Designing a minibinder against an archaeal BFN domain-containing protein

The target is a BFN domain-containing protein from Archaea.

Target sequence: MLVAEVYGLFGVKTAFGVTPVVVLRTEDGRVLPIYIGHAEAFSIYSALRGFVPPRPMTHDLLIDIIGKLNARIEKVIIDDLIDNTFYARLILSQNDKTIEIDARPSDSIAIAVRTSCPIYVEEDVMDEAGEDEIPQEFVDFSESFG

Starting binder sequence: NNLSPEERERLEQEPLEIMKEFFRFFIDLLKEYGNEEEQQEFVQFMREKQDEYLGDNEELGEEFEEFIEEVMQ

This is the structural model for those sequences.
Amino acid sequence: MLVAEVYGLFGVKTAFGVTPVVVLRTEDGRVLPIYIGHAEAFSIYSALRGFVPPRPMTHDLLIDIIGKLNARIEKVIIDDLIDNTFYARLILSQNDKTIEIDARPSDSIAIAVRTSCPIYVEEDVMDEAGEDEIPQEFVDFSESFG
Amino acid sequence: NNLSPEERERLEQEPLEIMKEFFRFFIDLLKEYGNEEEQQEFVQFMREKQDEYLGDNEELGEEFEEFIEEVMQ
């Protein structure tokens, strides 16, 4: 597994309109683009900015529920790519037990940013979908405005 | 709570700042590469976020609404 961090949020024109993309950067310098919806992008962006809303977003509520059940979020693993769909696992601990939960990468990343838990990407996923650099057609938040 | 008055004010304005940044970025792409229906769907999405996150602060909600109107002209 490779350690990753959220590199940034991007927008890109696709056949289906303008689509948000969250980009992870692995410790070896490669990037993993993950196409997501606007709601998921808003949740990730809000968390990256440290925004704590007056009403909990869905991801804030999930974290509160997990904590109330005396569990901790230990890490997120982007662990598979099947038919162009990425899969992730949330790894929890509860009373010295490990619990694995299948989750969408977008939800897992939104939780990881909020909890500061580590994000990992399996090497097979990076070998299949990793890029050496961010594609030129991706429009960065910061670069598009300044 | 050990925040200075300036830090508290910045944190209270931060939701508006974040929403303006997110709106401007995607609406500009939608104006260039999308169509009016996609633009209005995104505006509606952002109005739902406005209600959810700024609805308890009428002043900030009004500022975001003015921002939407300015950008959509």
């Amino acid at each position: 597994m490779l350690v990753a961090e959220v590199y940034g949020l991007f927008g890109v024109k696709t056949a289906f309109g303008v689509t948000p993309v969250v980009v992870l950067r692995t410790e070896d310098g490669r990037v993993l683009p993950i196409y997501i919806g606007h709601a998921e992008a808003f949740s990730i962006y809000s968390a990256l900015r440290g925004f704590v809303p007056p009403r909990p977003m869905t991801h804030d509520l999930l974290i509160d529920i997990i904590g109330k059940l005396n569990a901790r979020i230990e890490k997120v693993i982007i662990d598979d790519l099947i038919d162009n769909t990425f899969y992730a696992r949330l790894i929890l601990s509860q009373n010295d037990k490990t619990i694995e939960i299948d989750a969408r990468p977008s939800d897992s990343i939104a939780i990881a940013v909020r909890t500061s838990c580590p994000i990992y990407v399996e090497e097979d996923v990076m070998d299949e979908a990793g890029e050496d650099e961010i594609p030129q057609e991706f429009v960065d938040f910061s670069e598009s405005f300044g | 709570n050990n925040l200075s008055p300036e830090e508290r004010e910045r944190l209270e304005q931060e939701p508006l700042e974040i929403m303006k940044e997110f709106f401007r970025f995607f609406i500009d792409l939608l104006k260039e590469y999308g169509n009016e229906e996609e633009q209005q769907e995104f505006v509606q999405f952002m109005r739902e976020k406005q209600d959810e996150y700024l609805g308890d602060n009428e002043e900030l909600g009004e500022e975001f609404e003015e921002f939407i109107e300015e950008v959509m002209q």

All structures and binding changes here are computed by a model, and none is measured.

What happens with the binder replacements Tyr33Glu and Asp56Glu? Tyr33 rests on target Lys13 and shares a backbone hydrogen bond with it, while Asp56 forms a salt bridge with target Arg55.

Prediction: Affinity is higher, and this variant becomes the working design. Glu33 still touches Lys13, without the hydrogen bond, and Glu56 keeps the salt bridge. Binder Glu32 gains a salt bridge to Lys13, suggesting that this lysine suits acidic neighbours.

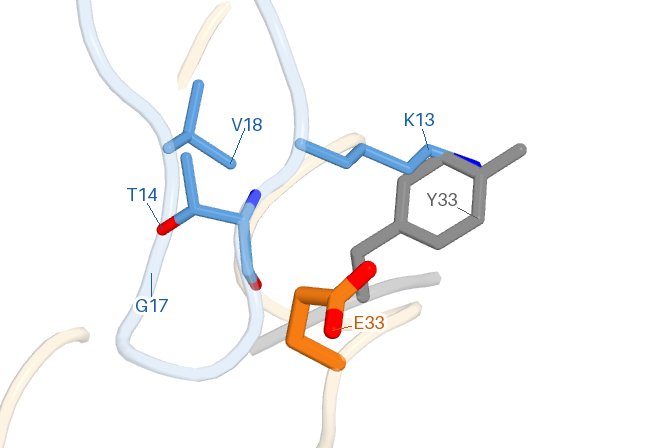
Tyr33Glu near target Lys13 and Val18, with the old side chain gray, the new one orange and target residues blue. These views use one predicted model apiece and draw its polar contacts as dashes; the description keeps to bonds found in a majority of the models.

How do Phe45Leu and Lys49Asn fare in the binder's second helix? Phe45 lies against target His38 and Ala39, and Lys49 against target Phe42.

Prediction: The computed affinity is lower, so neither is kept. Leu45 reaches only His38, and Asn49 has no lasting contact. The shorter side chains probably cover less of the target helix.

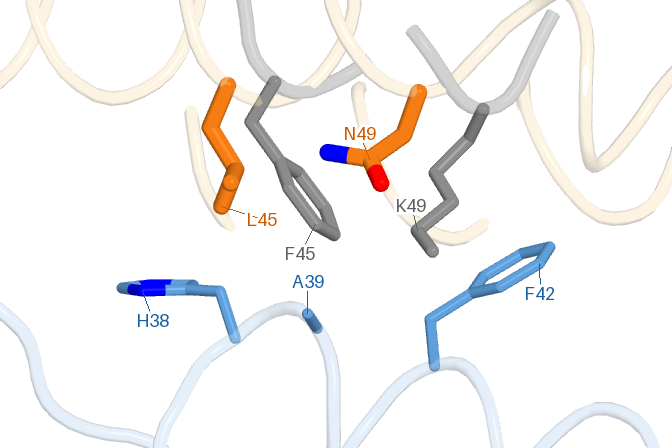
Phe45Leu and Lys49Asn beside target His38, Ala39 and Phe42.

What follows from Leu30Ile and Glu38Asp? Binder Leu30 touches target Val18, and binder Glu38 touches target Gly17.

Prediction: Affinity comes out higher, and both join the working design. Ile30 stays on Val18, while Asp38 has no regular partner. The contacts do not explain the gain.

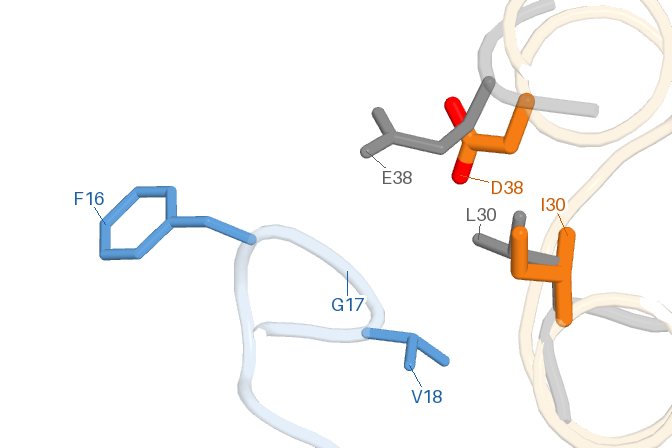
Leu30Ile and Glu38Asp with target Phe16, Gly17 and Val18.

What do Phe26Leu and Glu56Asp do? Phe26, in the binder's first helix, meets target Val18, Pro20, His38 and Phe141, while Glu56, in a binder loop, grazes target Arg55.

Prediction: Modelled affinity is much lower, and the pair is dropped. Asp56 forms a salt bridge with Arg55, but Leu26 retains only Phe141. The lost ring packing likely outweighs the charge pairing.

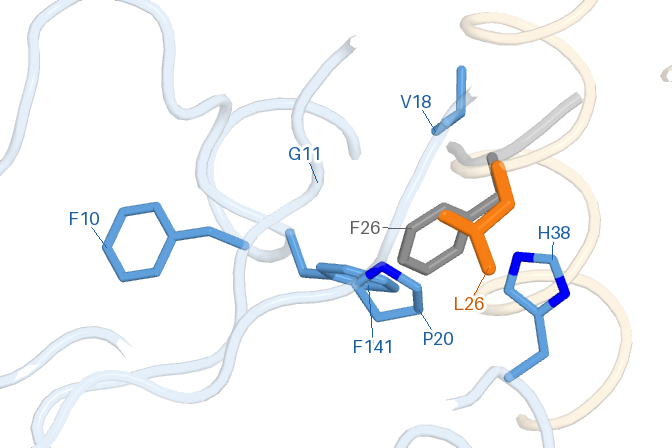
Phe26Leu among target Val18, Pro20, His38 and Phe141.

How about Phe22Val with Phe25Tyr, both in the binder's first helix? Phe22 sits against target Ala41, Phe42, Tyr45 and Phe141, and Phe25 against target Gly11, Val139, Asp140 and Phe141.

Prediction: Affinity is far lower, so the working design stands. The model cannot place this variant reliably, leaving its contacts unknown. Valine may leave a cavity, or the tyrosine hydroxyl may be hard to bury.

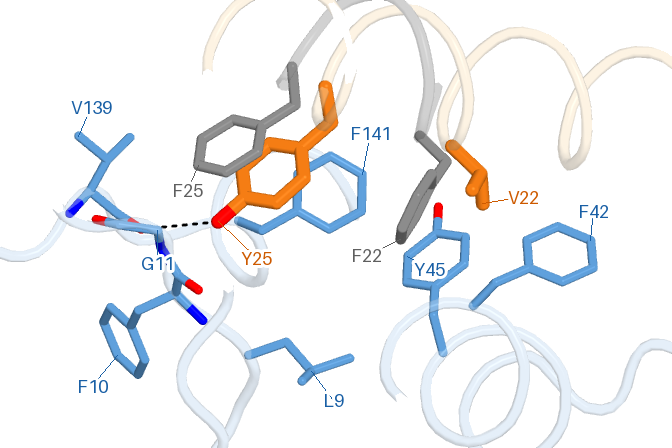
Phe22Val and Phe25Tyr near target Gly11, Phe42, Tyr45 and Phe141.

What comes of Phe25Arg and Glu32Tyr? Binder Phe25 covers target Gly11 and Val139 through Phe141, and binder Glu32 pairs with the charge of target Lys13.

Prediction: This variant has lower affinity and is set aside. Arg25 touches target Phe141 and Glu143 and hydrogen bonds to the Phe141 backbone, but leaves its other partners. Tyr32 makes no stable contact. Both the lost packing and the lost salt bridge could contribute.

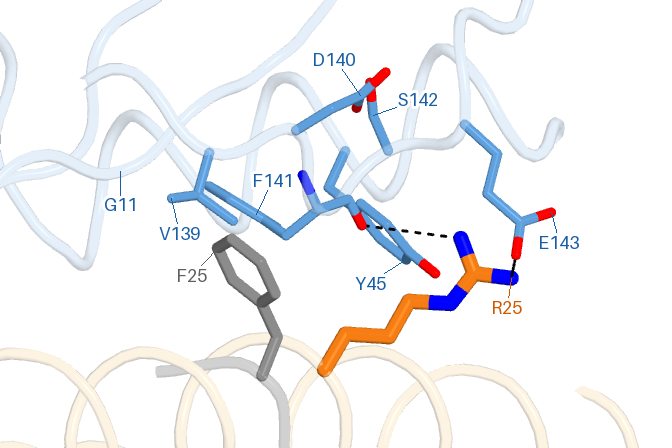
Phe25Arg beside target Gly11, Val139, Phe141 and Glu143.

What if the binder takes Phe25Ala and Phe26Val? The adjacent rings share target Phe141, with Phe25 also reaching target Gly11, Val139 and Asp140, and Phe26 target Val18, Pro20 and His38.

Prediction: Expected affinity is much lower, and neither is retained. No dependable binding arrangement emerges, plausibly because small side chains cannot fill the space of the two rings.

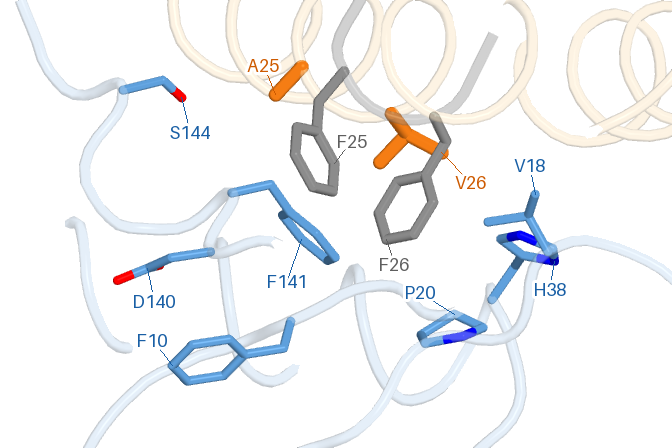
Phe25Ala and Phe26Val with target Val18, Pro20, His38 and Phe141.

How does the binder respond to Pro15Tyr and Phe25Leu? Pro15, in its first helix, touches target Phe51, while Phe25 lies on target Gly11 and Val139 through Phe141.

Prediction: Affinity falls far lower, and the variant is discarded. Tyr15 reaches target Phe42, Phe51 and Met57, but Leu25 meets only target Tyr45 and Phe141, and binder Phe22 loses Phe141. Disturbed central packing may outweigh the added contacts.

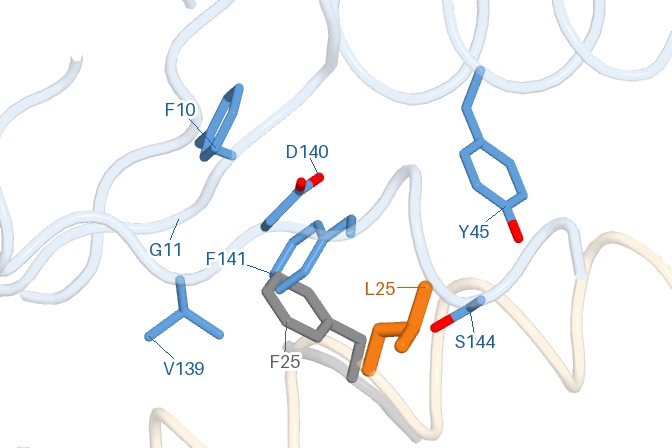
Phe25Leu near target Gly11, Tyr45, Val139 and Phe141.

What is the effect of Asn35Ser? Asn35 sits in a binder loop and has no persistent contact with the target.

Prediction: Computed affinity is lower, so asparagine stays. Serine finds no lasting partner either, and the contacts leave the result unexplained.

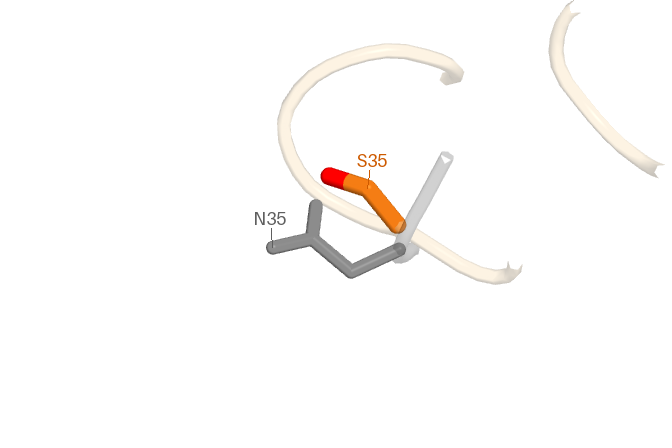
Asn35Ser, with no target residue close enough to draw.

What does Tyr53His do? Tyr53, in the binder's second helix, leans on target Phe42, Phe51 and Met57.

Prediction: Affinity is about the same, and the working design keeps tyrosine. His53 holds Phe42 and Met57 but not Phe51, and binder Glu33 gains a hydrogen bond to the backbone of target Val18. A smaller ring appears adequate here.

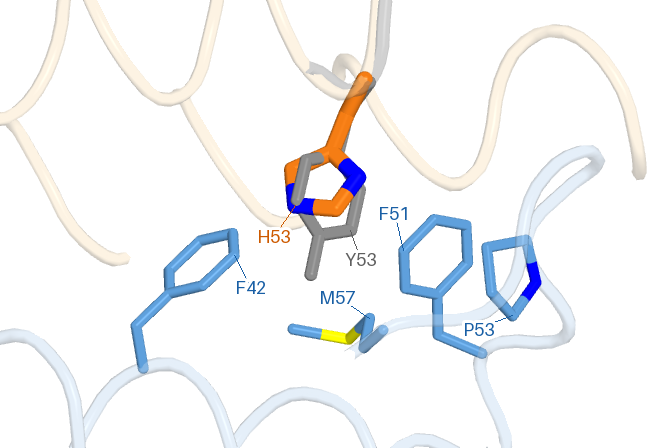
Tyr53His beside target Phe42, Phe51, Pro53 and Met57.

Where do Phe25Thr and Glu52Gln lead? Binder Phe25 contacts target Gly11 and Val139 through Phe141, whereas binder Glu52 has no regular target partner.

Prediction: The model gives much lower affinity, and both are left behind. The variant's position on the target is uncertain. Small, polar threonine is the likelier cause, since it replaces a ring within the interface.

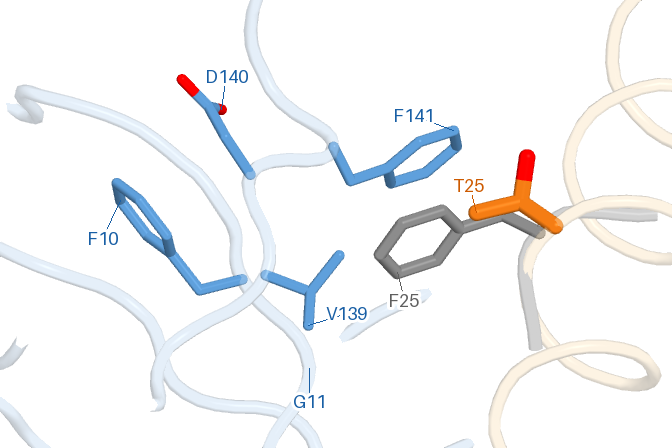
Phe25Thr overlaid on the working design's pose, near target Gly11, Val139 and Phe141.

What happens with Phe42Met? The binder's Phe42, in its second helix, rests against target His38.

Prediction: Affinity is essentially unchanged, and phenylalanine remains. Met42 also touches His38, suggesting that this contact does not require an aromatic ring.

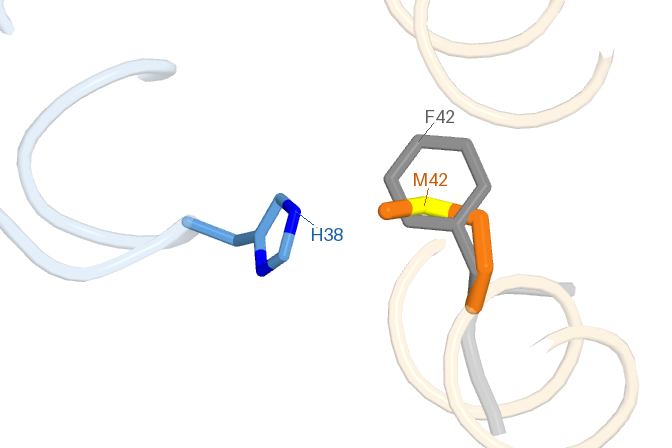
Phe42Met next to target His38.

How does Glu33Phe fare? Binder Glu33 lies alongside target Lys13.

Prediction: Modelled affinity is lower, so glutamate stays. Phe33 still touches Lys13, but binder Glu32 loses its contact and salt bridge there. That bridge is also absent with the starting tyrosine, so a ring at position 33 may interfere with it.

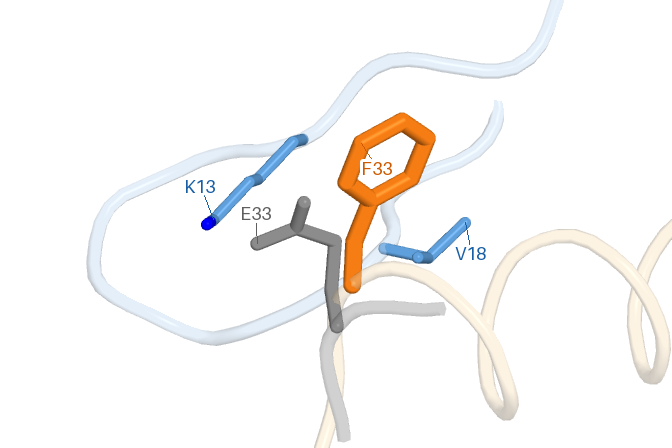
Glu33Phe with target Lys13 and Val18.

What about Phe22Trp with Leu29Gln? Binder Phe22 nestles among target Ala41, Phe42, Tyr45 and Phe141, and binder Leu29 among target Gly11, Val18 and Val139.

Prediction: Affinity is far lower, and the pair is not adopted. The model settles on no trustworthy placement. Tryptophan may be too bulky, or glutamine too polar for a site between valines.

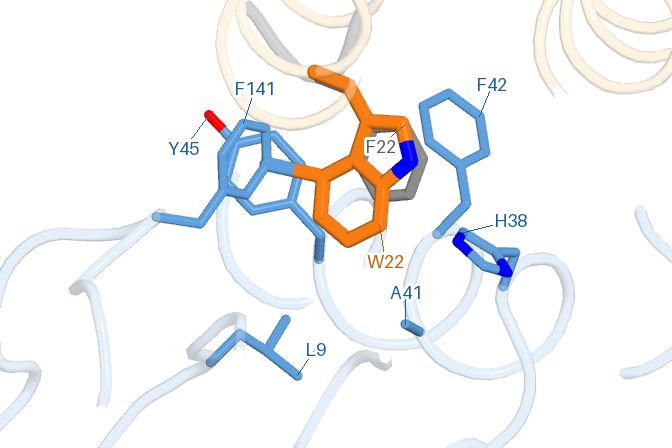
Phe22Trp among target Ala41, Phe42, Tyr45 and Phe141.

What follows from Ile18Val? Ile18, in the binder's first helix, touches target Tyr45, Arg49 and Phe51.

Prediction: Expected affinity holds roughly level, and isoleucine stays. Valine keeps the same partners, so isoleucine's extra carbon seems to add little.

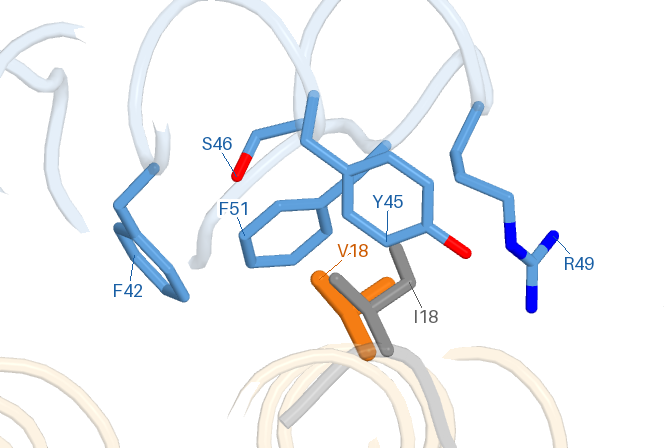
Ile18Val near target Tyr45, Arg49 and Phe51.

What does Phe22Gln do on its own? Binder Phe22 faces target Ala41 and the rings of target Phe42, Tyr45 and Phe141.

Prediction: Affinity is much lower, leaving the working design as it is. The variant cannot be placed with confidence. This loss traces to position 22 alone, where a polar amide probably makes a poor substitute for a ring in an aromatic pocket.

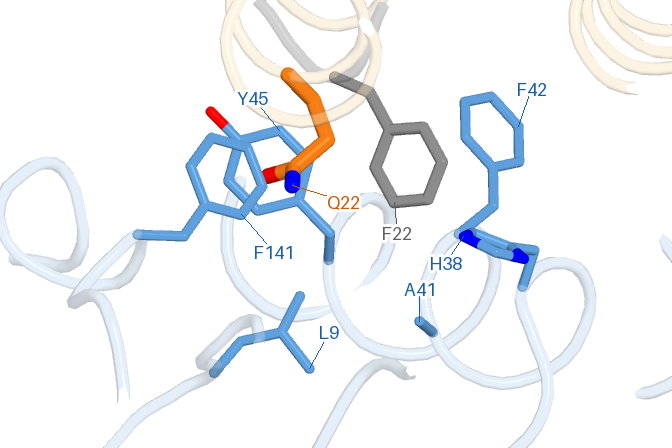
Phe22Gln overlaid on the working design's pose, with target Phe42, Tyr45 and Phe141.

How do Phe25Met and Phe42Tyr work together? Binder Phe25 spans target Gly11 and Val139 through Phe141, and binder Phe42 meets target His38.

Prediction: Together they give lower affinity and are not kept. Tyr42 stays on His38, while Met25 touches only target Tyr45 and Phe141. Binder Phe22 loses target Phe141, and binder Phe26 loses target Val18. Like leucine, methionine at 25 may unsettle the neighbouring packing.

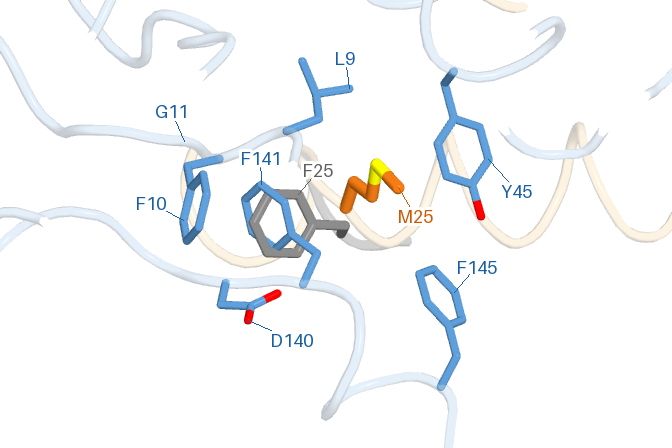
Phe25Met beside target Gly11, Tyr45 and Phe141.

What is the effect of Pro15Met? Binder Pro15 touches Phe51 in a target loop.

Prediction: Computed affinity is much higher, and Met15 enters the working design. It reaches target Phe42 and Pro53 as well as Phe51. Binder Leu3 and Arg8 now meet target Pro54, and binder Leu11 gains Phe51 as binder Tyr53 loses it. The long nonpolar side chain probably fills this patch better, and removing proline may let the helix lie closer.

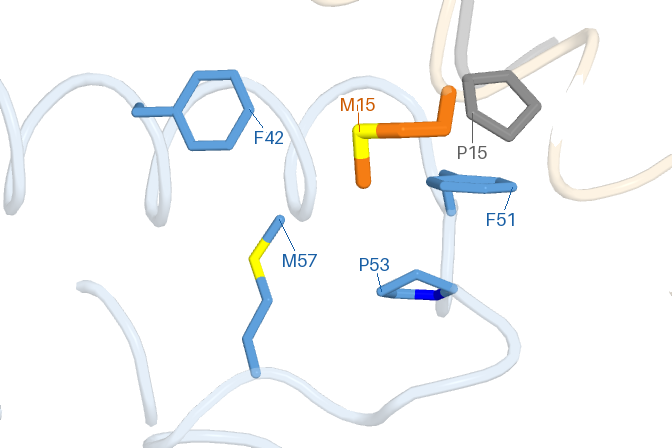
Pro15Met with target Phe42, Phe51, Pro53 and Met57.

What comes of Phe22Leu and Leu29Ile? Binder Phe22 now contacts target His38, Ala41, Phe42, Tyr45 and Phe141, and binder Leu29 contacts target Gly11, Val18 and Val139.

Prediction: Affinity is far lower, and neither is carried forward. Ile29 keeps the same partners, but Leu22 loses His38 and Ala41, and binder Phe26 loses target Phe141. An underfilled pocket around position 22 is the likelier explanation.

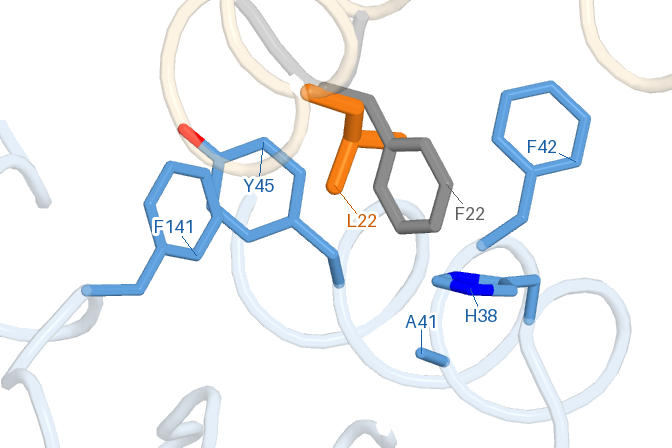
Phe22Leu among target His38, Ala41, Phe42, Tyr45 and Phe141.

The best design overall carries Pro15Met, Leu30Ile, Tyr33Glu, Glu38Asp and Asp56Glu. Its predicted affinity is much higher than that of the starting binder, and its interface is modelled with confidence.

Final binder sequence: NNLSPEERERLEQEMLEIMKEFFRFFIDLIKEEGNEEDQQEFVQFMREKQDEYLGENEELGEEFEEFIEEVMQ

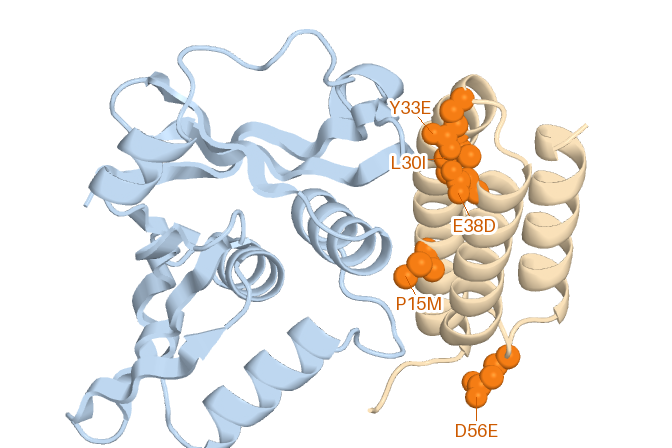
The final complex, with the target pale blue, the binder pale orange and side chains that differ from the start as orange spheres.

The predictions favor a binder whose first helix presents phenylalanines at 22, 25 and 26 around target Phe141. Every variant that alters one has lower predicted affinity, although only position 22 is tested alone. They also favor methionine over proline at binder position 15, against target Phe42, Phe51 and Pro53. Aliphatic side chains at binder positions 18, 29 and 30 extend this nonpolar face, with valine serving about as well as isoleucine at 18.

At the edges, the favored design pairs binder Glu21 with target Arg49 and binder Glu32 with target Lys13. Its second helix covers target His38, Ala39 and Phe42, and tolerates methionine at binder position 42 or histidine at 53. The predictions argue against shrinking the binder's central rings or making them polar, placing an aromatic residue at 33, shortening Phe45 and Lys49 together, and exchanging Asn35 for serine.